# Nanobody mutations against a cyclophilin TM1367-like domain

A tyrosine, accompanied by two tryptophans, gave an aromatic character to one face of the target, a cyclophilin TM1367-like domain-containing protein from Nitrospirota.

The target sequence, possibly a single domain of that protein, was: MTAPAKRIRIIIGGVRLEAELRKTKTADEVYAALPVTAAISTWGEEFYFPISGVRDYRETATTQVKVGDIAFWGAGKVLAIFFGRTPMSVGIDPVPADRVNIIGTIIGDATKLRQVMDVATIQLEPV

The binder, a nanobody (VHH), started as: QVQLVESGGGLVQPGRSLRLSCAASGYTFNFLYMAWYRQAPGKQRELVASILHNGWTDYADSVKGRFTISRDNGKNTVYLQMNSLKPEDTAVYYCNVNSDDYWGQGTQVTVSS

Predicted structure:
């Protein structure tokens, strides 16, 4: 019997989404750092923002992500949320700038984040 | 293919300055991450400074306050202003963009009294 997956709430302007975290050490450290309020930056249809106190255990080191994925990028000390094409994308899928460690995935339609690309602040909370 | 061309190295006396440049080509988009690394003889390559597309920077402790990284997104070029150079800054300096596997030939910086 395993513990249920941890869930987080993502709040950007008027958009509220939930995500399910992976059962990994890196994801657990992300969860332990919540709540987080941070300034958002964009890179195509990717939000990224700082998070402190997280060690990258490299449970994944991949450039293959999908819409809705949330990843830690240790070199940048940021979380990234992918909701569509990035400047490195060839097709419709996101392509990160570097290998990332996927720590969770948005439940439901992550493309709603297109509505809030001009919003300056993200909040992440435990559910 | 990403191509990286570093320039600006040389031999200088301690306390002097150098400015390194690295032009990156092979993409039509701005790189999210650009960085300078250095490698001294017999040592591992180490991060010196990094800069993100949005202008956020990070520095190794040994260079904070002396080195400044900057970028020109329109030219896909990253710069390293190195002030108050010390003999321990002697190394080959490499730029890096978006990938651990893309390294140029590097540019030699030698600081000698």
């Amino acid at each position: 019997m395993t513990a249920p997956a941890k869930r987080i709430r993502i709040i950007i302007g008027g958009v509220r989404l939930e995500a399910e975290l992976r059962k990994t050490k890196t994801a657990d450290e992300v969860y332990a750092a919540l709540p987080v309020t941070a300034a958002i930056s964009t890179w195509g249809e990717e939000f990224y923002f700082p998070i402190s106190g997280v060690r990258d255990y490299r449970e994944t080191a991949t450039t293959q992500v999908k819409v809705g994925d949330i990843a830690f990028w240790g070199a940048g000390k940021v979380l990234a949320i992918f909701f569509g094409r990035t400047p490195m994308s060839v097709g419709i899928d996101p392509v990160p700038a570097d290998r990332v460690n996927i720590i969770g995935t948005i439940i439901g339609d992550a493309t709603k984040l297109r509505q809030v690309m001009d919003v300056a602040t993200i909040q992440l909370e435990p559910v | 293919q990403v191509q990286l061309v570093e320039s600006g190295g040389g031999l200088v006396q301690p306390g002097r300055s150098l400015r390194l440049s690295c032009a990156a080509s092979g993409y039509t988009f701005n790189f999210l991450y650009m960085a300078w690394y250095r490698q001294a003889p017999g040592k591992q390559r180490e991060l010196v400074a990094s800069i993100l597309h949005n202008g956020w920077t990070d520095y190794a402790d040994s260079v904070k306050g002396r080195f400044t990284i900057s970028r020109d997104n329109g030219k896909n070029t990253v710069y390293l202003q190195m002030n108050s150079l010390k003999p321990e800054d002697t190394a080959v300096y490499y730029c890096n963009v978006n990938s651990d596997d893309y390294w140029g030939q590097g540019t030699q910086v030698t600081v000698s009294s």

Every structure and effect described here was computed by a predictive model, and binding was never measured. Residues were numbered sequentially along each chain, without an antibody numbering scheme. In each trial, a script mutated the parent sequence, meaning the best design up to that point. The starting design had no reliable predicted position on the target.

## CDR1, CDR2 and the aromatic face

Trial 1 combined F29I in the binder's CDR1 with H53R and N54D in CDR2, and the predicted effect was negative. An aromatic ring became a branched aliphatic group, and opposite charges appeared side by side in CDR2. Neither parent nor variant could be placed with confidence, so contacts offered no explanation. The starting design remained the parent.

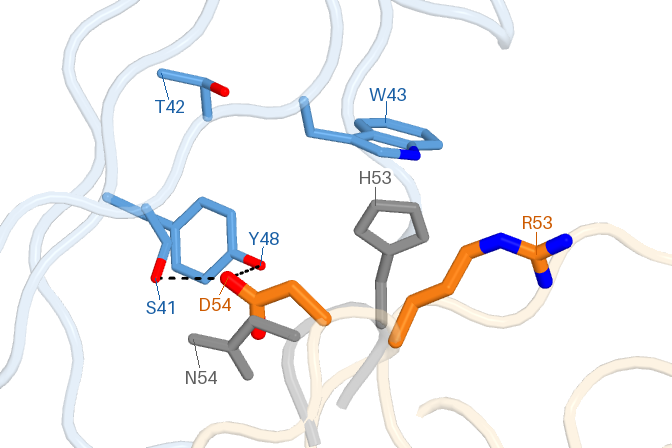
Binder mutations N54D and H53R near target S41, T42, W43 and Y48, with old side chains in gray, new ones in orange and target residues in blue. Only one of the repeated predictions is pictured each time, with dashes for its possible hydrogen bonds; only those that persist from model to model count as bonds in the text.

Trial 2 made F29L and L32A in CDR1, also with a negative predicted effect. Both mutations reduced the loop's hydrophobic bulk, but with the binding position still uncertain, the decline could not be traced to an interaction. Neither was kept.

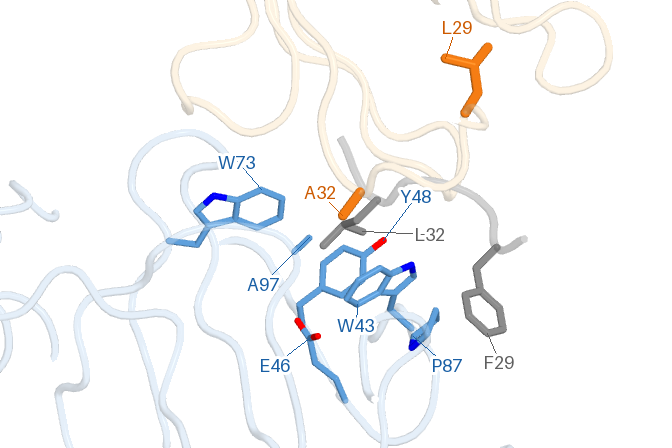
Binder mutations L32A and F29L with target W43, E46, Y48, W73, P87 and A97.

Trial 3 paired L52F in CDR2 with D100Y in CDR3. The predicted effect was strongly positive. The nanobody now took up a defined position, with its F52 resting against target Y48, W73, G76 and V78, and its Y100 against target T63 and M88. A phenyl ring offers a broader, flatter surface than leucine, which plausibly suited a patch built from aromatic rings, a valine and a glycine that allowed close approach. Both new residues made contacts, so neither could take sole credit. This variant became the parent sequence.

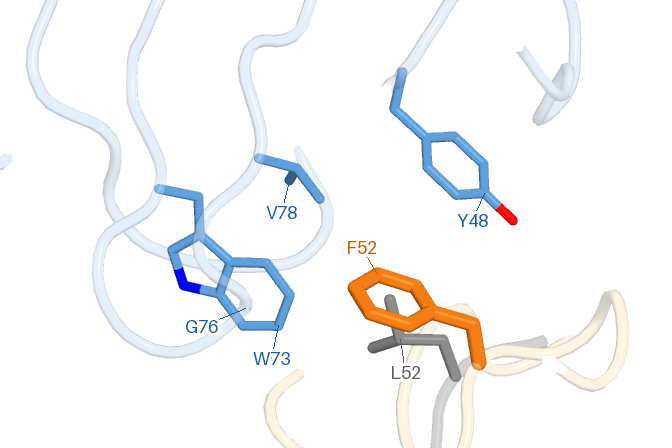
Binder mutation L52F among target Y48, W73, G76 and V78.

In trial 4, F31H and F52I had a strongly negative predicted effect. In the parent, binder F31 had only grazed target W43, whereas binder F52 had occupied the patch around target Y48 and W73. The variant had no dependable placement and was dropped. Losing the ring at 52 seemed the likelier cause, since isoleucine preserves hydrophobicity but not shape, although F31H may have contributed.

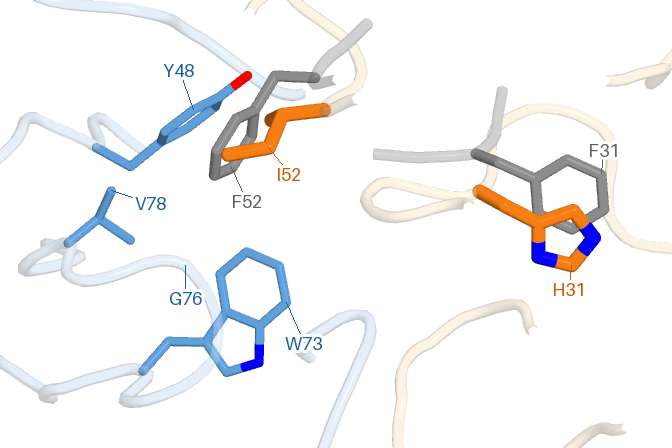
Binder mutations F52I and F31H, with target Y48, W73, G76 and V78.

Trial 5 introduced Y27Q and Y33W in CDR1, for a positive predicted effect. Binder position 27 made no persistent contact before or after. Binder Y33 had leaned on target W73, and W33 kept that contact while also reaching target A75 in a helix. Elsewhere, a backbone hydrogen bond between binder N30 and target W43 disappeared, as did packing between binder N54 and target S41. The wider reach of the indole may have outweighed these losses, though it was not tested alone. Both mutations were carried forward.

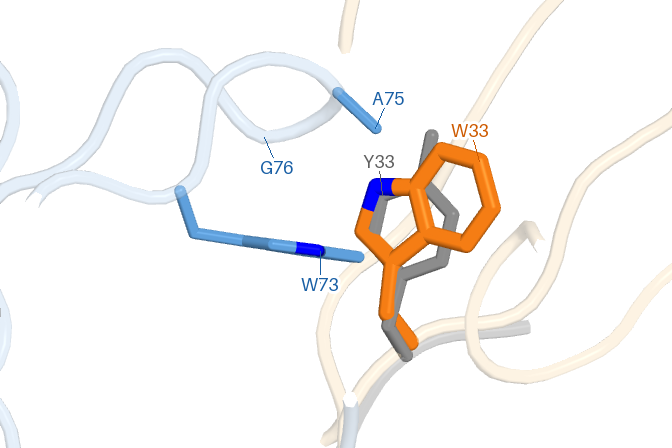
Binder mutation Y33W beside target W73, A75 and G76.

## The target's strands and neighboring loops

Trial 6 brought together W56F in CDR2 and N98L and Y100N in CDR3; the predicted effect was strongly negative. Binder W56 had covered a broad, mostly strand surface formed by target A39, I40, S41, Y48, F49 and P50. Binder N98 had lain against target A97 and D98, while binder Y100 no longer held a steady contact in this parent. The variant could not be positioned reliably and was rejected. Phenylalanine may have been too small to replace the tryptophan, and leucine may have been a poor neighbor for the target's aspartate.

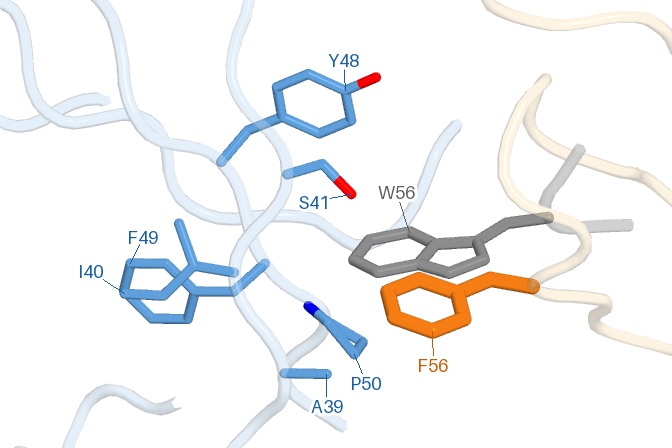
Binder mutation W56F against target A39, I40, S41, Y48, F49 and P50.

For trial 7, F29M and L32G in CDR1, the predicted effect was again strongly negative. Binder F29 had contacted target W43, P87 and M88, and binder L32 had nestled against target W43, Y48 and A97. No well-defined complex remained. Glycine removes the side chain and loosens the backbone, either of which could have unsettled this hydrophobic contact, but its effect was not separated from that of F29M. The parent sequence stood.

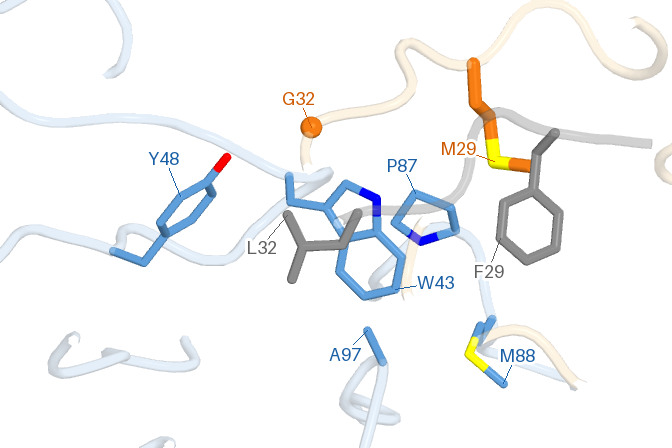
Binder mutations L32G and F29M near target W43, Y48, P87, M88 and A97.

Trial 8 made F29S and N30D in CDR1 along with N98D in CDR3, and the predicted effect was positive. Binder S29 retained contact with target P87 but gave up target W43 and M88. Binder D30, like the asparagine before it, only brushed target W43. Binder D98 stayed against target A97 and no longer touched the target's own D98. In CDR2, binder N54 regained its packing with target S41, while binder H53 lost both its hydrogen bond and its packing with target Y48.

These changes, mostly losses, did not readily explain the improvement. They did suggest that a large hydrophobic residue at binder position 29 was dispensable, which pointed toward L32G as the trouble in trial 7. All three mutations entered the parent sequence.

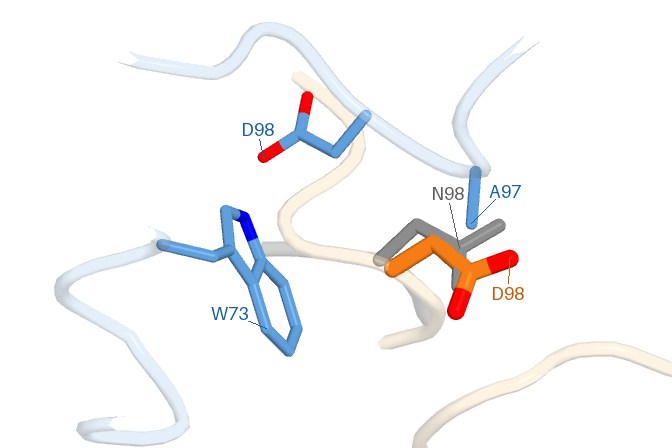
Binder mutation N98D beside target W73, A97 and D98.

## Around target R99 and W73

Trial 9 tested T28S in CDR1 with D101E in CDR3, giving a negative predicted effect. Binder position 28 had no lasting contact with either side chain, and binder E101 formed a salt bridge to target R99 just as D101 had. The contacts therefore left the decline unexplained, and the pair was discarded.

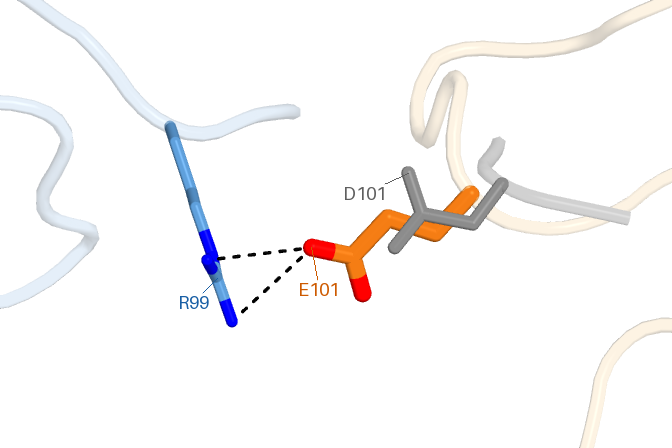
Binder mutation D101E opposite target R99.

In trial 10, T28S came with the CDR3 mutation S99A, and the predicted effect was neutral. Binder S99 had skimmed target W73, A75, D98 and R99, and alanine kept these faint contacts except the last. Binder S28 again made no steady contact, and binder D98 lost its packing against target A97. The serine hydroxyl at 99 apparently contributed little. Without a gain, the parent sequence was retained.

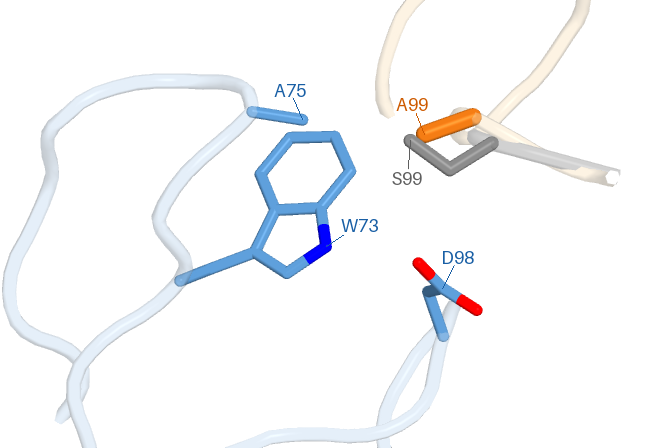
Binder mutation S99A near target W73, A75 and D98.

Trial 11 changed CDR1 through D30E and W33F. Their predicted effect was negative. Binder E30 still only grazed target W43. Binder F33 kept the contact with target W73 but touched target G76 in place of A75, and binder H53 recovered its hydrogen bond and packing with target Y48. Read alongside trial 5, this suggested that position 33 benefited from a ring system large enough to reach target A75, although a cost from D30E could not be excluded. Neither mutation was adopted.

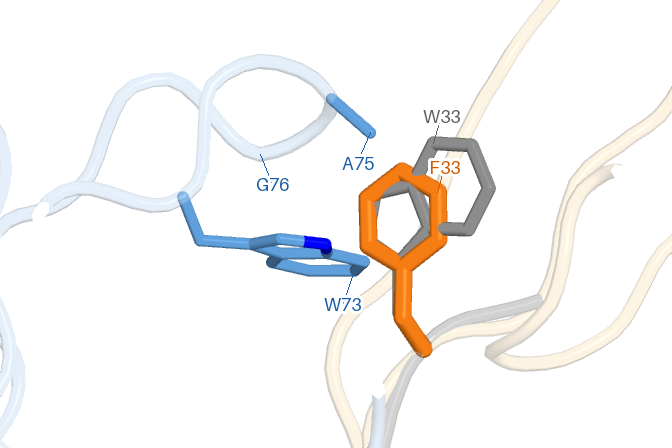
Binder mutation W33F beside target W73, A75 and G76.

Trial 12 combined T28S, S99A and D101E, with an essentially neutral predicted effect. Binder S28 and A99 behaved as in trial 10, but this time binder E101 formed no salt bridge with target R99 and had no other stable contact. That ion pair thus appeared dispensable in this setting. The contacts did not reveal why trial 9 had fared worse with the bridge intact. The parent sequence was unchanged.

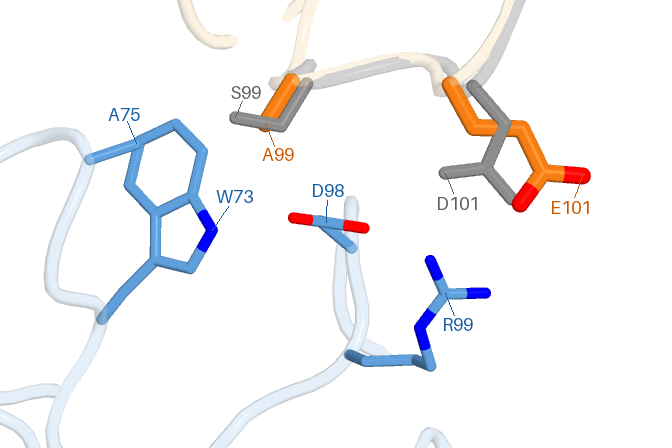
Binder mutations S99A and D101E with target W73, A75, D98 and R99.

## Around target Y48 and A97

Trial 13 introduced F52P and N54R in CDR2 and D98S in CDR3, and the predicted effect was strongly negative. In the parent, binder F52 had sat against target Y48, W73, G76 and V78, binder N54 had packed against and hydrogen-bonded to target S41, and binder D98 had touched target A97. The variant lacked a trustworthy binding position and was set aside. Proline removes the aromatic surface and constrains the backbone, while arginine is much longer than the amide that had reached the target serine. Either could have disrupted CDR2, and the share due to D98S was unknown.

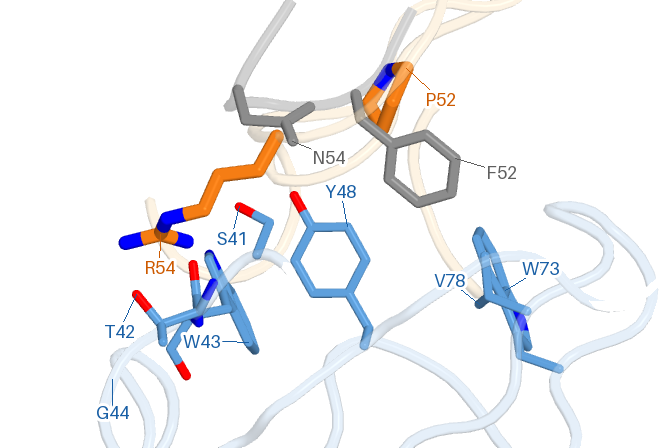
Binder mutations F52P and N54R, overlaid on the parent's pose, near target S41, W43, Y48, W73 and V78.

Trial 14, F52N with D101E, likewise produced a strongly negative predicted effect. The mutations altered the binder's ring beside target Y48 and W73 and its salt-bridge partner for target R99, and the nanobody no longer settled into a clear position. Because D101E had left the complex intact in trials 9 and 12, the small, polar asparagine at a hydrophobic patch was the more probable cause. The variant was not kept.

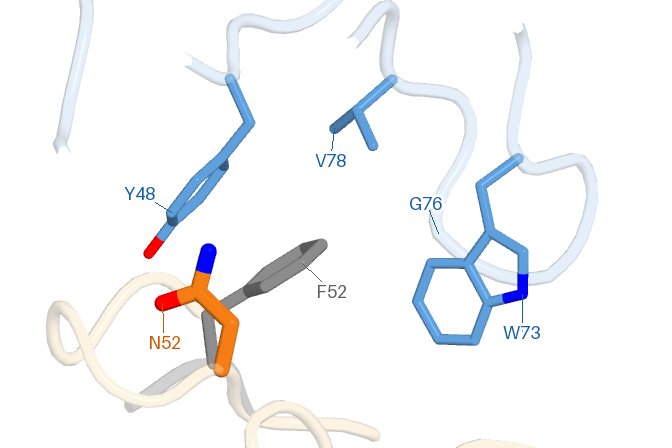
Binder mutation F52N, overlaid on the parent's pose, among target Y48, W73, G76 and V78.

Trial 15 paired D30F in CDR1 with D98T in CDR3. The predicted effect was negative by a wide margin. Binder D30 had made only glancing contact with target W43, and binder D98 had rested on target A97, yet the variant could not be docked convincingly. Such modest contacts did not account for so large a drop. Removing two negative charges or altering the loops' shapes may have mattered. Both aspartates stayed in the parent.

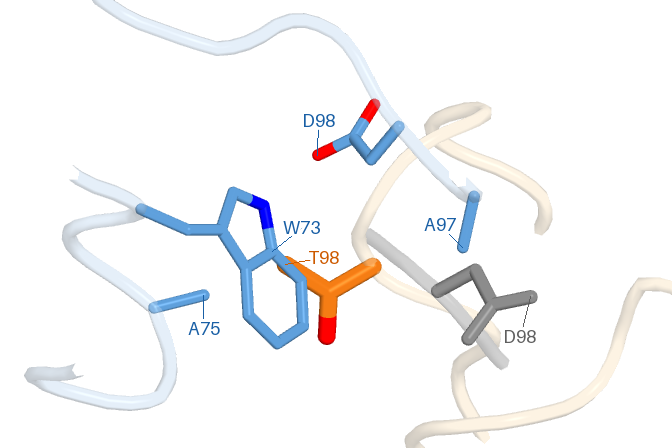
Binder mutation D98T, overlaid on the parent's pose, near target W73, A75, A97 and D98.

In trial 16, D30E and L32I in CDR1 and S99T in CDR3 gave a strongly negative predicted effect. Here the complex remained defined. Binder I32 still met target W43 and Y48 but lost target A97, and binder E30 stayed at the fringe of target W43. Binder T99 packed against target W73 and hydrogen-bonded to target D98. Binder H53 gained packing with target Y48, plus hydrogen bonds to that residue and to the backbone of target T42.

The added hydrogen bonds thus came with a much poorer design, which was rejected. Isoleucine branches closer to the backbone than leucine and may have fitted less well, but D30E had also appeared in the unfavorable trial 11, and S99T was never tested alone.

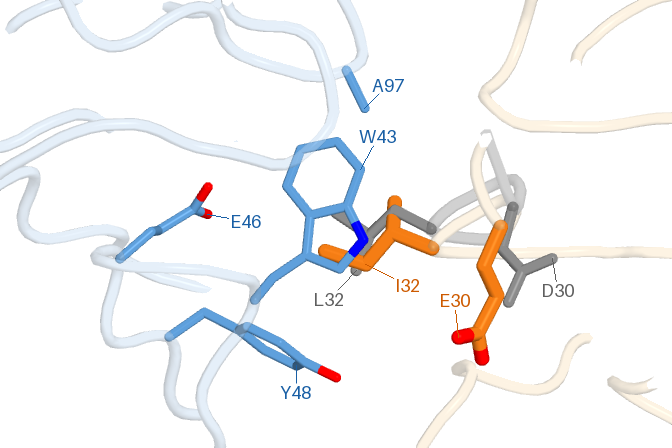
Binder mutations L32I and D30E beside target W43, E46, Y48 and A97.

Trial 17 made L32N, F52K and D98S, one in each CDR, and the predicted effect was strongly negative. Binder L32 and F52 had both lain against target Y48, and binder L32 and D98 against target A97. No reliable arrangement was found for the variant. Placing an amide and a charged amine against this largely nonpolar surface would probably have cost hydration without restoring the packing. The parent sequence was kept.

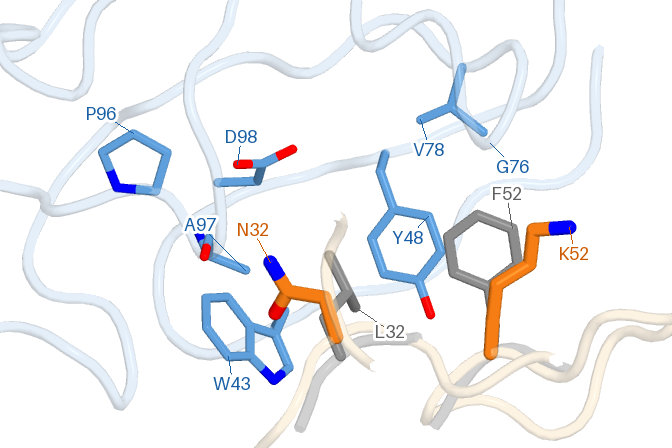
Binder mutations F52K and L32N, overlaid on the parent's pose, near target W43, Y48, G76, V78 and A97.

Trial 18 combined L32P in CDR1 with F52L and W56M in CDR2, for a large negative predicted effect. All three original binder residues had touched target Y48, and without them the nanobody's placement became uncertain. The replacements were still nonpolar, which suggested that size and shape mattered beyond hydrophobicity, although proline might also have distorted CDR1. None was carried forward.

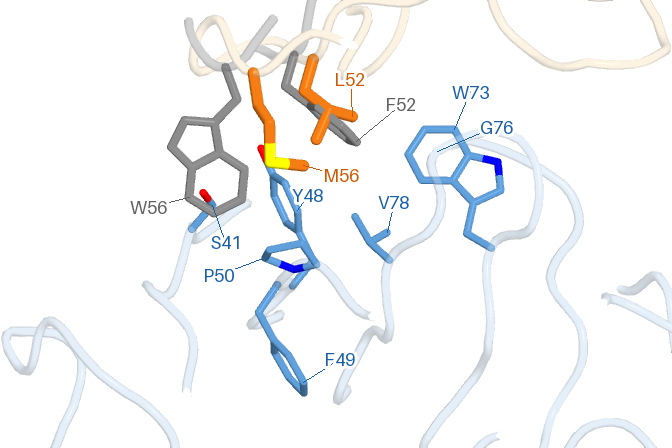
Binder mutations W56M and F52L with target S41, Y48, F49, P50, W73, G76 and V78.

## The interface as a whole

The best design was the one produced in trial 8: QVQLVESGGGLVQPGRSLRLSCAASGQTSDFLWMAWYRQAPGKQRELVASIFHNGWTDYADSVKGRFTISRDNGKNTVYLQMNSLKPEDTAVYYCNVDSYDYWGQGTQVTVSS

It carried Y27Q, F29S, N30D, Y33W, L52F, N98D and D100Y. Their combined predicted effect relative to the start was strongly positive, and the interface was modelled with moderate confidence.

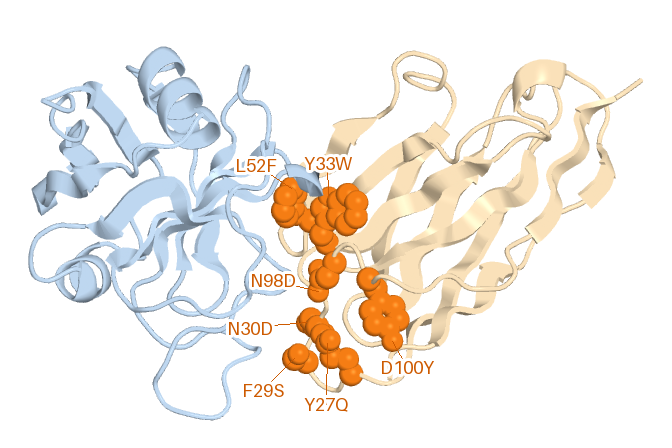
The whole final complex, with the target in pale blue, the binder in pale orange and side chains that differ from the start as orange spheres.

The predictions favored closely fitted hydrophobic side chains around target Y48, W43 and W73. On the binder, this meant phenylalanine at 52 for the patch of target Y48, W73, G76 and V78; tryptophan at 56 across the strands bearing target S41 and F49; leucine at 32 against target W43, Y48 and A97; and tryptophan at 33 spanning target W73 and A75. Since mutations always came in groups, each preference was an inference across trials.

Around that core, the predictions accommodated polar residues. Binder N54 hydrogen-bonded to target S41, binder D98 lay against target A97, and binder D101 paired with target R99, although one variant lost that salt bridge without evident cost. In the final model, binder Q27 and S29 touched target M88 and P87, respectively.

The predictions disfavored every variant that replaced binder F52, shrank binder W33 or W56, or exchanged binder L32, even for isoleucine. They also went against the joint replacement of the binder's aspartates at 30 and 98. Overall, they favored preserving the shape of the aromatic and leucine core over adding hydrogen bonds around it.